# Nanobody design against a ClpX-type ZB domain-containing protein

Target sequence: MSYTFKKTITKRWEVTQVALNFMNFGDFYRVRQDKKKCELCNRDFTEEDMAHLAFVKGKKNHLICTKCATEAVEGGAKSFDRRDKDV

Starting nanobody, numbered sequentially along the chain: QVQLVESGGGSVQAGGSLRLSCAASGYTDSILFIAWFRQAPGKGDERVAVINIRIGKTNYADSVKGRFTISQDNAKNTVYLQMNSLKPEDTALYYCASLSEPEPDDFEINWGQGTQVTVSS

Structure prediction before any mutation:
């Protein structure tokens, strides 16, 4: 008996910080060829896209696209930069 | 656990040149990229240059392209920023940052303290 089951899972990650504008995806890909997609929205990167790092509470950090990075910062995640921060 | 120390900043007249150094120490074997950023008063941070330590490929912000050059030492523990044709708008705190992968899929970013560059008209 063969049965196909479809299950939709909504990913929900708490992104606390984002490192912005550090590298282009093409440069990153040359060191990690196994990463091709934004890990939040699954959009494929192009060579000229900026690749950002999302710091997710309780998980390893993830490679994300500019759109997801912008949404995270606008939604309350801190941008990871050198500005004066109290922490 | 990478530590970064910048040097070479100072005051210079417009049209002049400066060379900044970013010396890396600690667990440097895991470094993938080193970038130079700058922060001018009242402005956000700007990445001015980045180098892929593994292959030597570079990228620049449009605002500095043709004037600034990022390079690395043969020992690969020091990265330089050669700044030519300096303008008053280049005045900023310049700092380097590293992106490293000490464990698989566990990226780290480390920041230097910065070195001041002041360009007088």
């Amino acid at each position: 008996m063969s049965y196909t089951f479809k299950k939709t899972i909504t990913k929900r990650w708490e992104v606390t910080q984002v490192a912005l504008n550090f590298m282009n995806f093409g440069d990153f890909y040359r060191v990690r060829q196994d990463k091709k997609k934004c890990e939040l929205c699954n959009r494929d990167f192009t060579e000229e896209d900026m690749a950002h790092l999302a710091f997710v509470k309780g998980k390893k950090n993830h490679l994300i696209c500019t759109k997801c990075a912008t949404e995270a910062v606008e939604g309350g995640a801190k941008s990871f930069d050198r500005r004066d921060k109290d922490v | 656990q990478v530590q970064l120390v910048e040097s070479g900043g100072g005051s210079v007249q417009a049209g002049g040149s400066l060379r900044l150094s970013c010396a890396a120490s600690g667990y440097t074997d895991s470094i993938l990229f080193i970038a130079w950023f700058r922060q001018a008063p009242g402005k956000g941070d700007e990445r001015v240059a980045v180098i892929n330590i593994r292959i030597g490929k570079t990228n620049y912000a449009d605002s500095v392209k043709g004037r600034f050059t990022i390079s690395q030492d043969n020992a690969k523990n020091t990265v330089y920023l050669q700044m030519n044709s300096l303008k008053p708008e280049d005045t900023a705190l310049y700092y380097c940052a590293s992106l490293s992968e000490p464990e698989p899929d566990d990226f780290e970013i480390n920041w230097g303290q910065g070195t001041q560059v002041t360009v007088s008209s």

All structures and outcomes here are computed predictions rather than measurements, and real binding may differ.

## CDR1 and CDR2 at the target's helix

Round 1 puts arginine in place of Asn52, a CDR2 residue that grazes Asp27 and Val31 on a helix of the target. Predicted affinity decreases, and the starting design remains the current lead. The variant has no reliable pose to inspect, but a long, positive side chain may be hard to fit so near the target's Arg30.

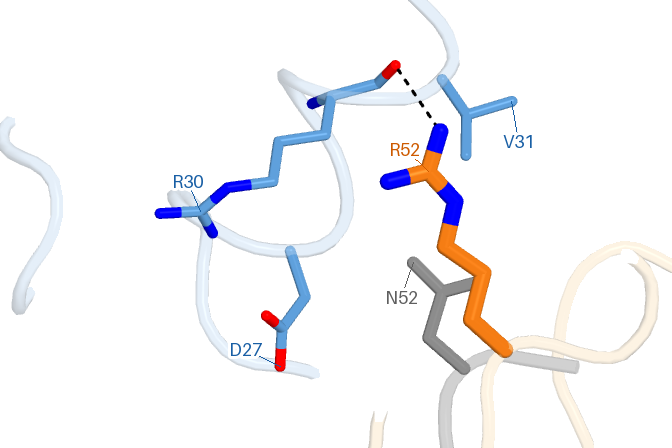
Arginine in place of Asn52 near the target's Asp27, Arg30 and Val31, with the old side chain in gray, the new one in orange and target residues in blue. Dashes in these pictures mark polar contacts in a single prediction; the text follows the consensus of the predictions, so the two can differ.

Round 2 tries phenylalanine in place of Leu32 in CDR1, which has only slight contact with the target's Val31. The mutation is predicted to diminish binding and is dropped. The complex cannot be modelled with confidence, leaving the cause unclear.

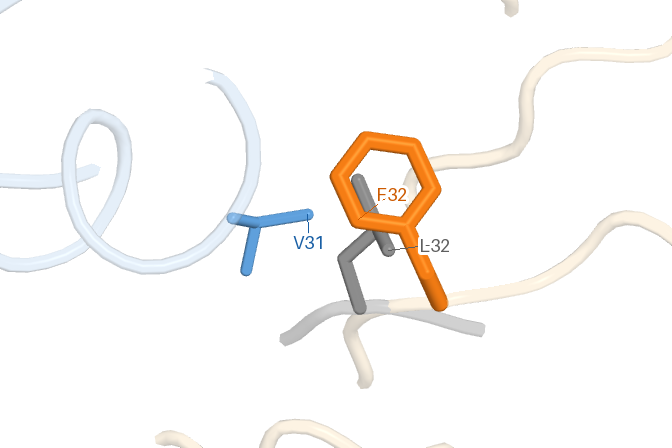
Phenylalanine in place of Leu32, beside the target's Val31.

In round 3, leucine goes in place of Val50, a CDR2 residue that just reaches the target's Phe22. This variant outperforms the starting design in silico and becomes the current lead. Leu50 rests against the target's Asp27, and contacts appear elsewhere: the binder's Phe33 meets Val31, its Asp45 meets Arg82, and its Lys57 meets Arg30. The extra carbon probably helps bridge a gap to the helix and seats the nanobody more closely.

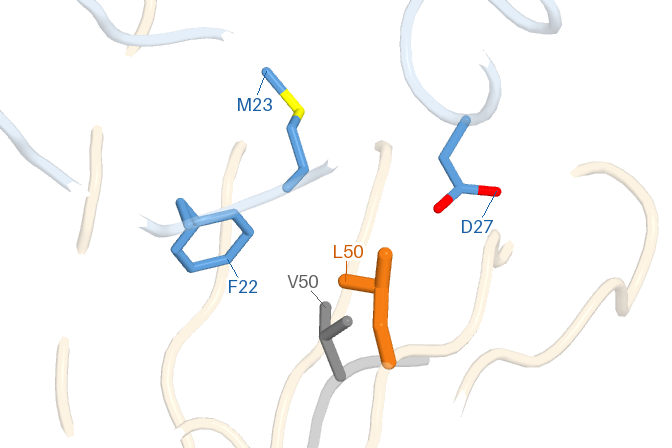
Leucine in place of Val50, with the target's Phe22, Met23 and Asp27.

## The hydrophobic patch and its edges

Round 4 combines two CDR3 mutations, serine in place of Asp106 and isoleucine in place of Phe107. Asp106 brushes the target's Asn61, while Phe107 lies against Phe28, Lys35, Leu53 and Asn61 and forms a backbone hydrogen bond with Asn61. Predicted affinity decreases sharply, and neither mutation is kept. No dependable pose emerges. Losing the ring's broad contact could be responsible, but this round cannot separate the two changes.

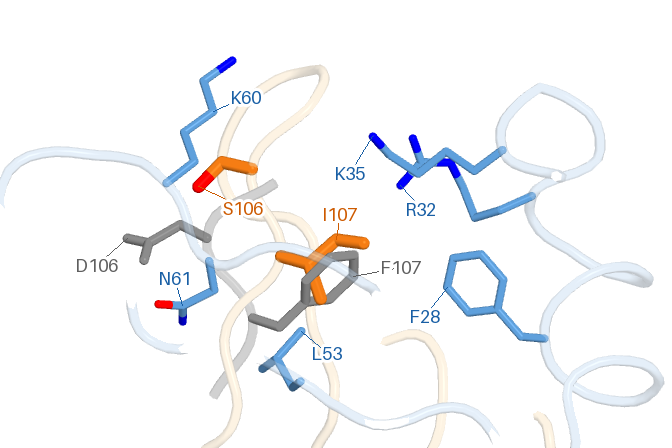
Serine in place of Asp106 and isoleucine in place of Phe107, with the target's Phe28, Arg32, Lys35, Leu53, Lys60 and Asn61.

Round 5 pairs isoleucine in place of Phe107 with leucine in place of Phe33. In the current lead, the CDR1 ring of Phe33 spans the target's Phe22, Met23, Asp27, Phe28 and Val31, and Phe107 covers the patch around Phe28 and Leu53. The pair is predicted to boost binding, and both mutations are carried forward.

The nanobody shifts on the target. Leu33 touches only Val31, while Ile107 meets the target's Arg32 and Leu53 and retains the backbone bond to Asn61. The binder's Leu32 now reaches the target's Arg32, and framework Arg47 gains a salt bridge to Asp27, though it also comes close to the like-charged Arg30. The binder's Ala35 and Phe37 leave Phe22. The smaller side chains seem to allow a better overall fit, even though each touches less of the target.

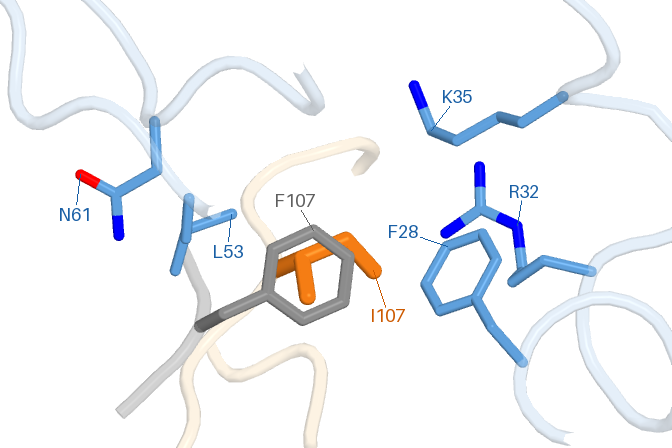
Isoleucine in place of Phe107, with the target's Phe28, Arg32, Lys35, Leu53 and Asn61.

Round 6 revisits arginine in place of Asn52, which in the shifted pose sits against the target's Val31. The variant underperforms the current lead in silico by a wide margin and is discarded. Again the pose is uncertain. Since arginine fares poorly in both settings, its bulk or its charge near the target's Arg30 is a plausible cause.

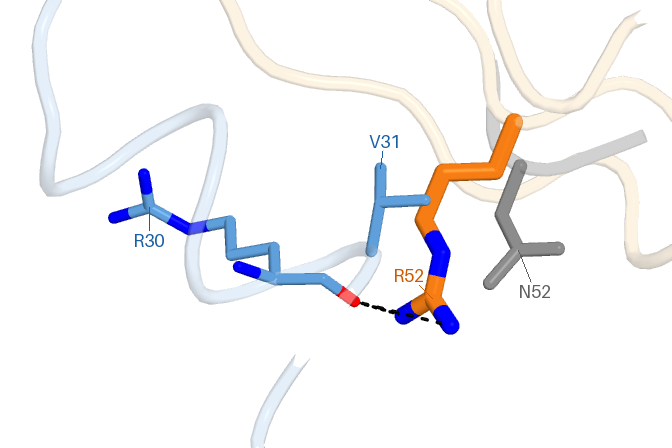
Arginine in place of Asn52, with the target's Arg30 and Val31.

Round 7 tests phenylalanine in place of Leu33, whose contact is the target's Val31. Predicted affinity decreases steeply, with no trustworthy pose, so Leu33 stays. The ring was accommodated alongside the binder's Phe107, which suggests that these positions are coupled and that the fit with Ile107 needs a smaller residue at 33. The round 4 variant also combined Phe33 with Ile107, so its result need not be due to Ser106.

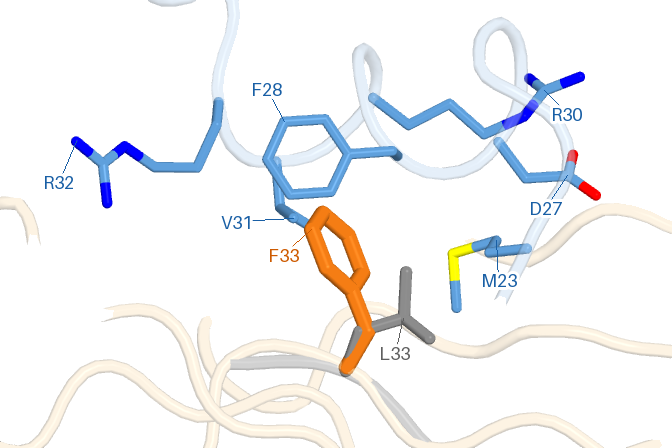
Phenylalanine in place of Leu33, overlaid on the current lead's pose, with the target's Met23, Asp27, Phe28, Arg30, Val31 and Arg32.

Round 8 places leucine in place of Ile107, which contacts the target's Arg32 and Leu53 and bonds to Asn61 through its backbone. Predicted affinity is essentially unchanged, and the current lead keeps isoleucine. Leu107 preserves the Leu53 contact and the backbone bond, trading Arg32 for Phe28 and Lys35. Elsewhere, the binder's Leu33 picks up Met23 and its Asn59 loses a hydrogen bond to Arg30. The patch apparently accepts either branching pattern in an aliphatic residue of this size.

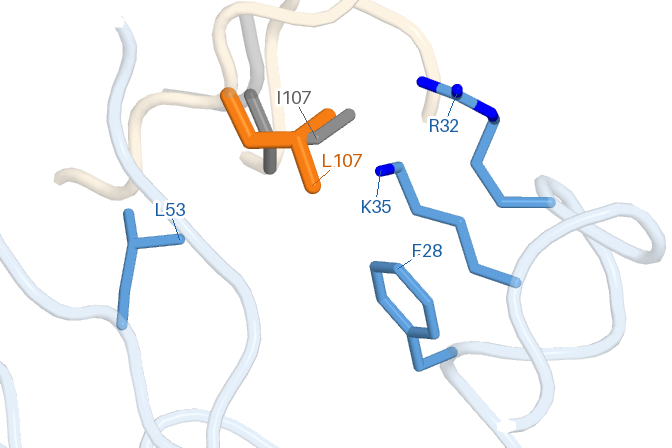
Leucine in place of Ile107, with the target's Phe28, Arg32, Lys35 and Leu53.

## CDR3 and the target's basic loops

Round 9 introduces glutamate in place of Asp106, which now leans on the target's Lys60 and hydrogen bonds to the backbone of Asn61. The mutation is predicted to diminish binding severely and is not adopted. The model finds no convincing pose. Because the charge is the same, length is the likely issue: one more methylene may carry the carboxylate past its backbone partner.

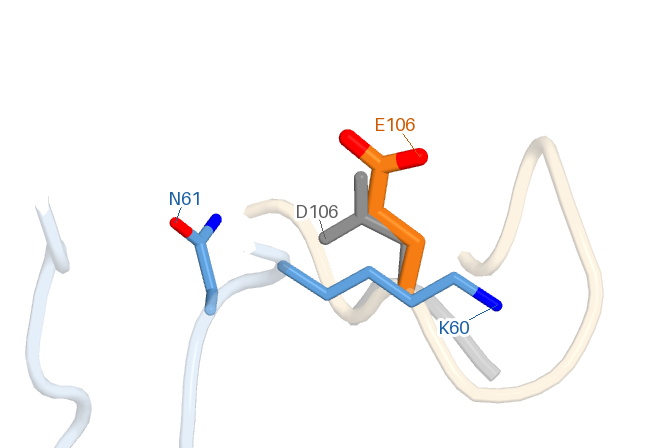
Glutamate in place of Asp106, with the target's Lys60 and Asn61.

Round 10 brings serine in place of Asp105 and tryptophan in place of Ile109. Asp105 forms salt bridges with the target's Arg32, Lys35 and Lys60, despite lying near the acidic Glu39, and Ile109 sits on the target's Phe22. The double mutant heavily underperforms in silico, and the current lead stands. Its placement is unresolved. Serine cannot supply the salt bridges and tryptophan may crowd Phe22, so either could account for the result.

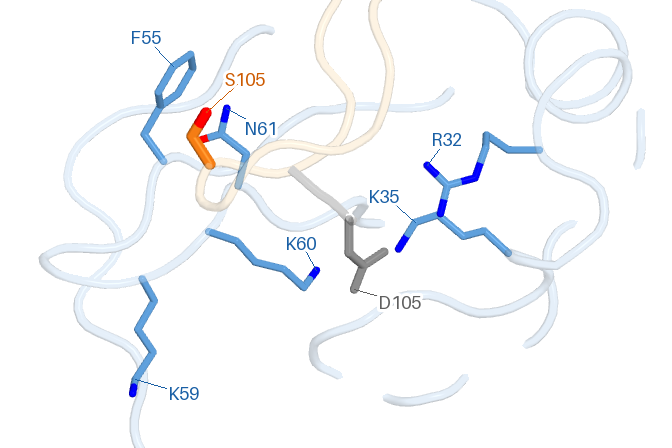
Serine in place of Asp105, overlaid on the current lead's pose, with the target's Arg32, Lys35, Phe55, Lys59, Lys60 and Asn61.

Round 11 changes that first position alone, with leucine in place of Asp105, the partner of the target's Arg32, Lys35 and Lys60. Predicted affinity decreases greatly, and aspartate is retained. The nanobody adopts a different pose, with Leu105 against the target's Phe22 and Met23. Leucine resembles aspartate in shape but has no charge, which suggests that the negative charge is what holds CDR3 in the basic cluster.

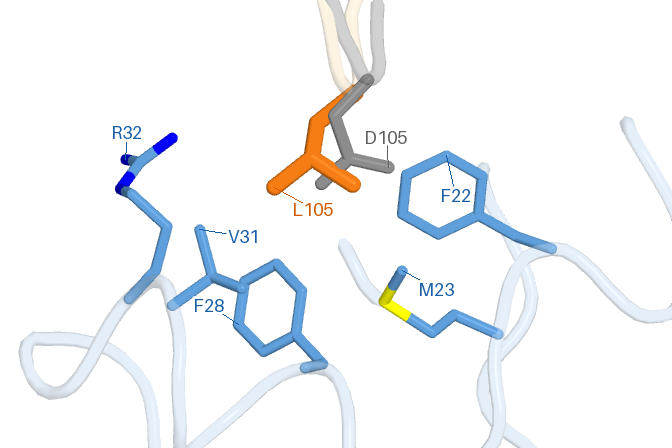
Leucine in place of Asp105, with the earlier binder overlaid on the variant's pose and the target's Phe22, Met23, Phe28, Val31 and Arg32 shown.

In round 12, histidine is tried in place of Glu108, a CDR3 residue in marginal contact with the target's Leu53 and Asn61. Predicted affinity increases, and this variant takes over as the current lead. His108 touches the same residues just as lightly, so the contacts do not explain the gain.

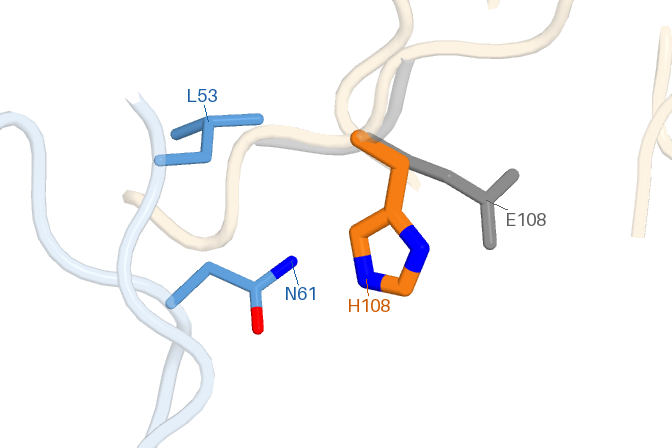
Histidine in place of Glu108, with the target's Leu53 and Asn61.

## Around the target's Arg30, Val31 and Arg32

Round 13 uses valine in place of both Leu32 in CDR1 and Asn59 in CDR2. Leu32 lies against the target's Val31 and Arg32, while Asn59 contacts and hydrogen bonds to Arg30. Together the mutations are predicted to diminish binding substantially, and both are set aside.

Val32 only skims the target's Val31, and Val59 scarcely reaches Asp27 and Arg30. The binder's Leu50 also loses Arg30, although its Leu33 gains Met23 and its Ile107 gains Lys35. Looser packing along the helix is a likely cause, but neither mutation can be singled out. The missing hydrogen bond is probably not the whole explanation, since round 8 lost it at no evident cost.

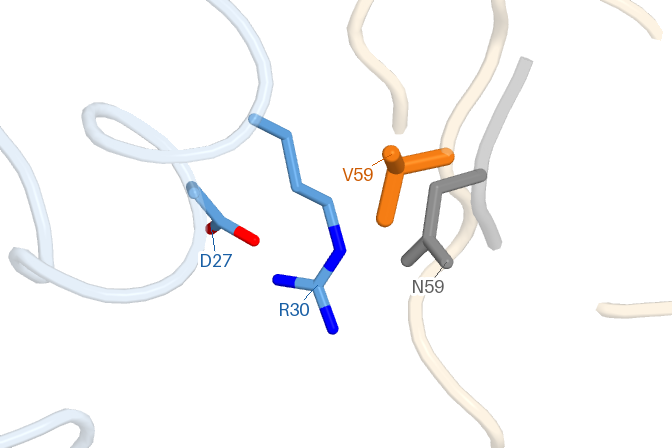
Valine in place of Asn59, with the target's Asp27 and Arg30.

Round 14 sets tyrosine in place of Leu33, next to the target's Val31. The variant falls far behind, underperforming the current lead in silico, and Leu33 is kept. No credible pose is obtained. As with phenylalanine in round 7, an aromatic ring here appears too large for the fit adopted with the binder's Ile107.

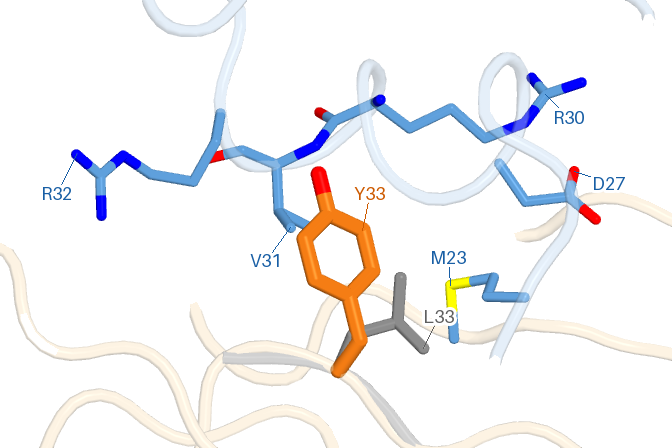
Tyrosine in place of Leu33, overlaid on the current lead's pose, with the target's Met23, Asp27, Arg30, Val31 and Arg32.

Round 15 joins histidine in place of Asp105 with glutamate in place of Asp106. The first aspartate pairs with the target's Arg32, Lys35 and Lys60, and the second engages Lys60 and the Asn61 backbone. Predicted affinity decreases dramatically, leaving the current lead unchanged. There is no well-defined pose. Histidine removes the negative charge at 105, but Glu106 was already very damaging alone, so histidine's share is unknown.

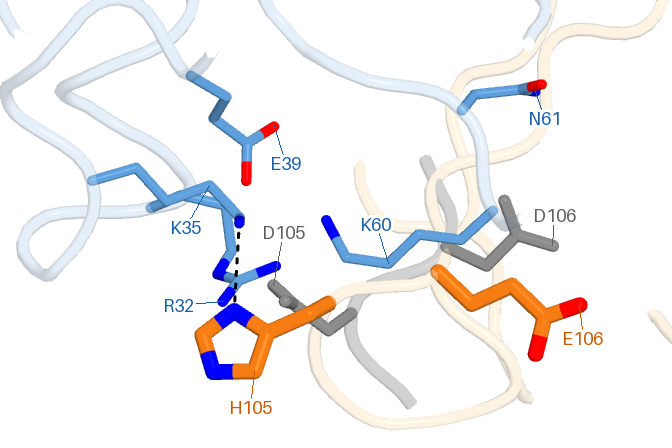
Histidine in place of Asp105 and glutamate in place of Asp106, with the target's Arg32, Lys35, Glu39, Lys60 and Asn61.

Round 16 examines tyrosine in place of the binder's Leu32, which rests on the target's Val31 and Arg32. The variant performs about as well as the current lead in silico and is not carried forward. Tyr32 keeps both contacts. The binder's Leu99 gains Met23 and its Ile107 gains Lys35, while its Asn59 again loses the hydrogen bond to Arg30. There seems to be room for a ring here in the shifted pose. Phenylalanine fared worse in round 2, but both the side chain and the surrounding design differed.

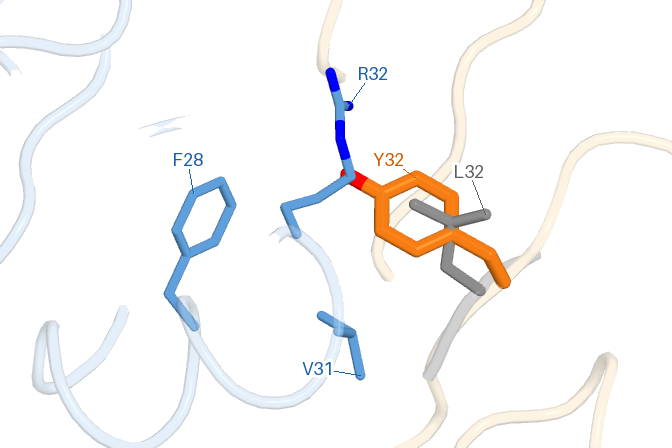
Tyrosine in place of Leu32, with the target's Phe28, Val31 and Arg32.

Round 17 has methionine in place of Glu101, a CDR3 residue that forms a salt bridge with the target's Arg32. It is predicted to diminish binding strongly, and glutamate stays. The model cannot place the variant reliably. Methionine has a similar reach but no charge, so the lost pairing with Arg32 is the probable reason.

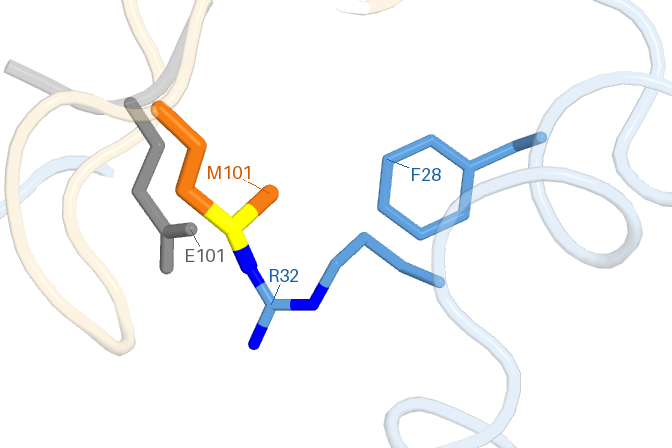
Methionine in place of Glu101, with the target's Phe28 and Arg32.

## The resulting design

The best design overall comes from round 12 and carries leucine in place of Phe33 and Val50, isoleucine in place of Phe107, and histidine in place of Glu108. It far outperforms the starting nanobody in silico, and its interface is predicted with confidence.

Final sequence: QVQLVESGGGSVQAGGSLRLSCAASGYTDSILLIAWFRQAPGKGDERVALINIRIGKTNYADSVKGRFTISQDNAKNTVYLQMNSLKPEDTALYYCASLSEPEPDDIHINWGQGTQVTVSS

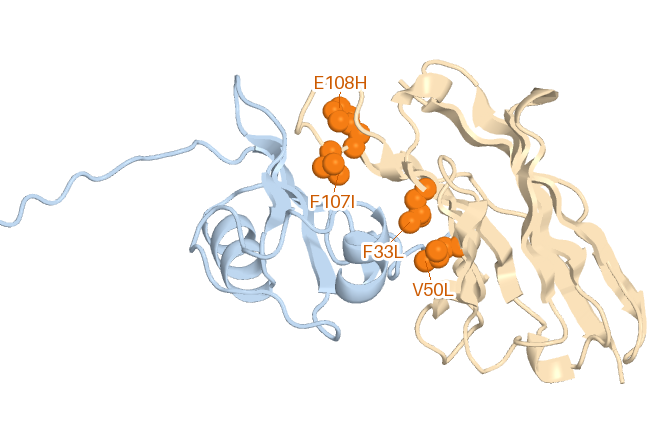
The whole final complex, with the target in pale blue, the binder in pale orange and the side chains that differ from the start as orange spheres.

## What this target wants from a binder

The predictions favor acidic CDR3 residues facing the target's basic loops. The binder's Glu101 pairs with Arg32, its Asp105 with Arg32, Lys35 and Lys60, and its short Asp106 with the Asn61 backbone. Glu108 lies at the margin without a salt bridge, and histidine is preferred there for reasons the contacts do not reveal.

Against the target's helix and hydrophobic patch, the predictions favor medium-sized aliphatic side chains: leucine at binder positions 33 and 50, and isoleucine or leucine at 107. Positions 33 and 107 are best considered together. Binder position 32 accepts leucine or tyrosine in the final pose, and asparagine remains the choice at 52 and 59.

The binder's Leu99, Ile109 and Trp111 cover the target's Phe22, while its framework Arg47 and Asp45 form salt bridges with Asp27 and Arg82. These contacts are part of the modelled interface, though none of these residues was mutated alone.

The predictions argue against removing the binder's charge at 101 or 105, lengthening Asp106, placing arginine at 52, putting an aromatic ring at 33 alongside Ile107, or using valine at 32 and 59 together.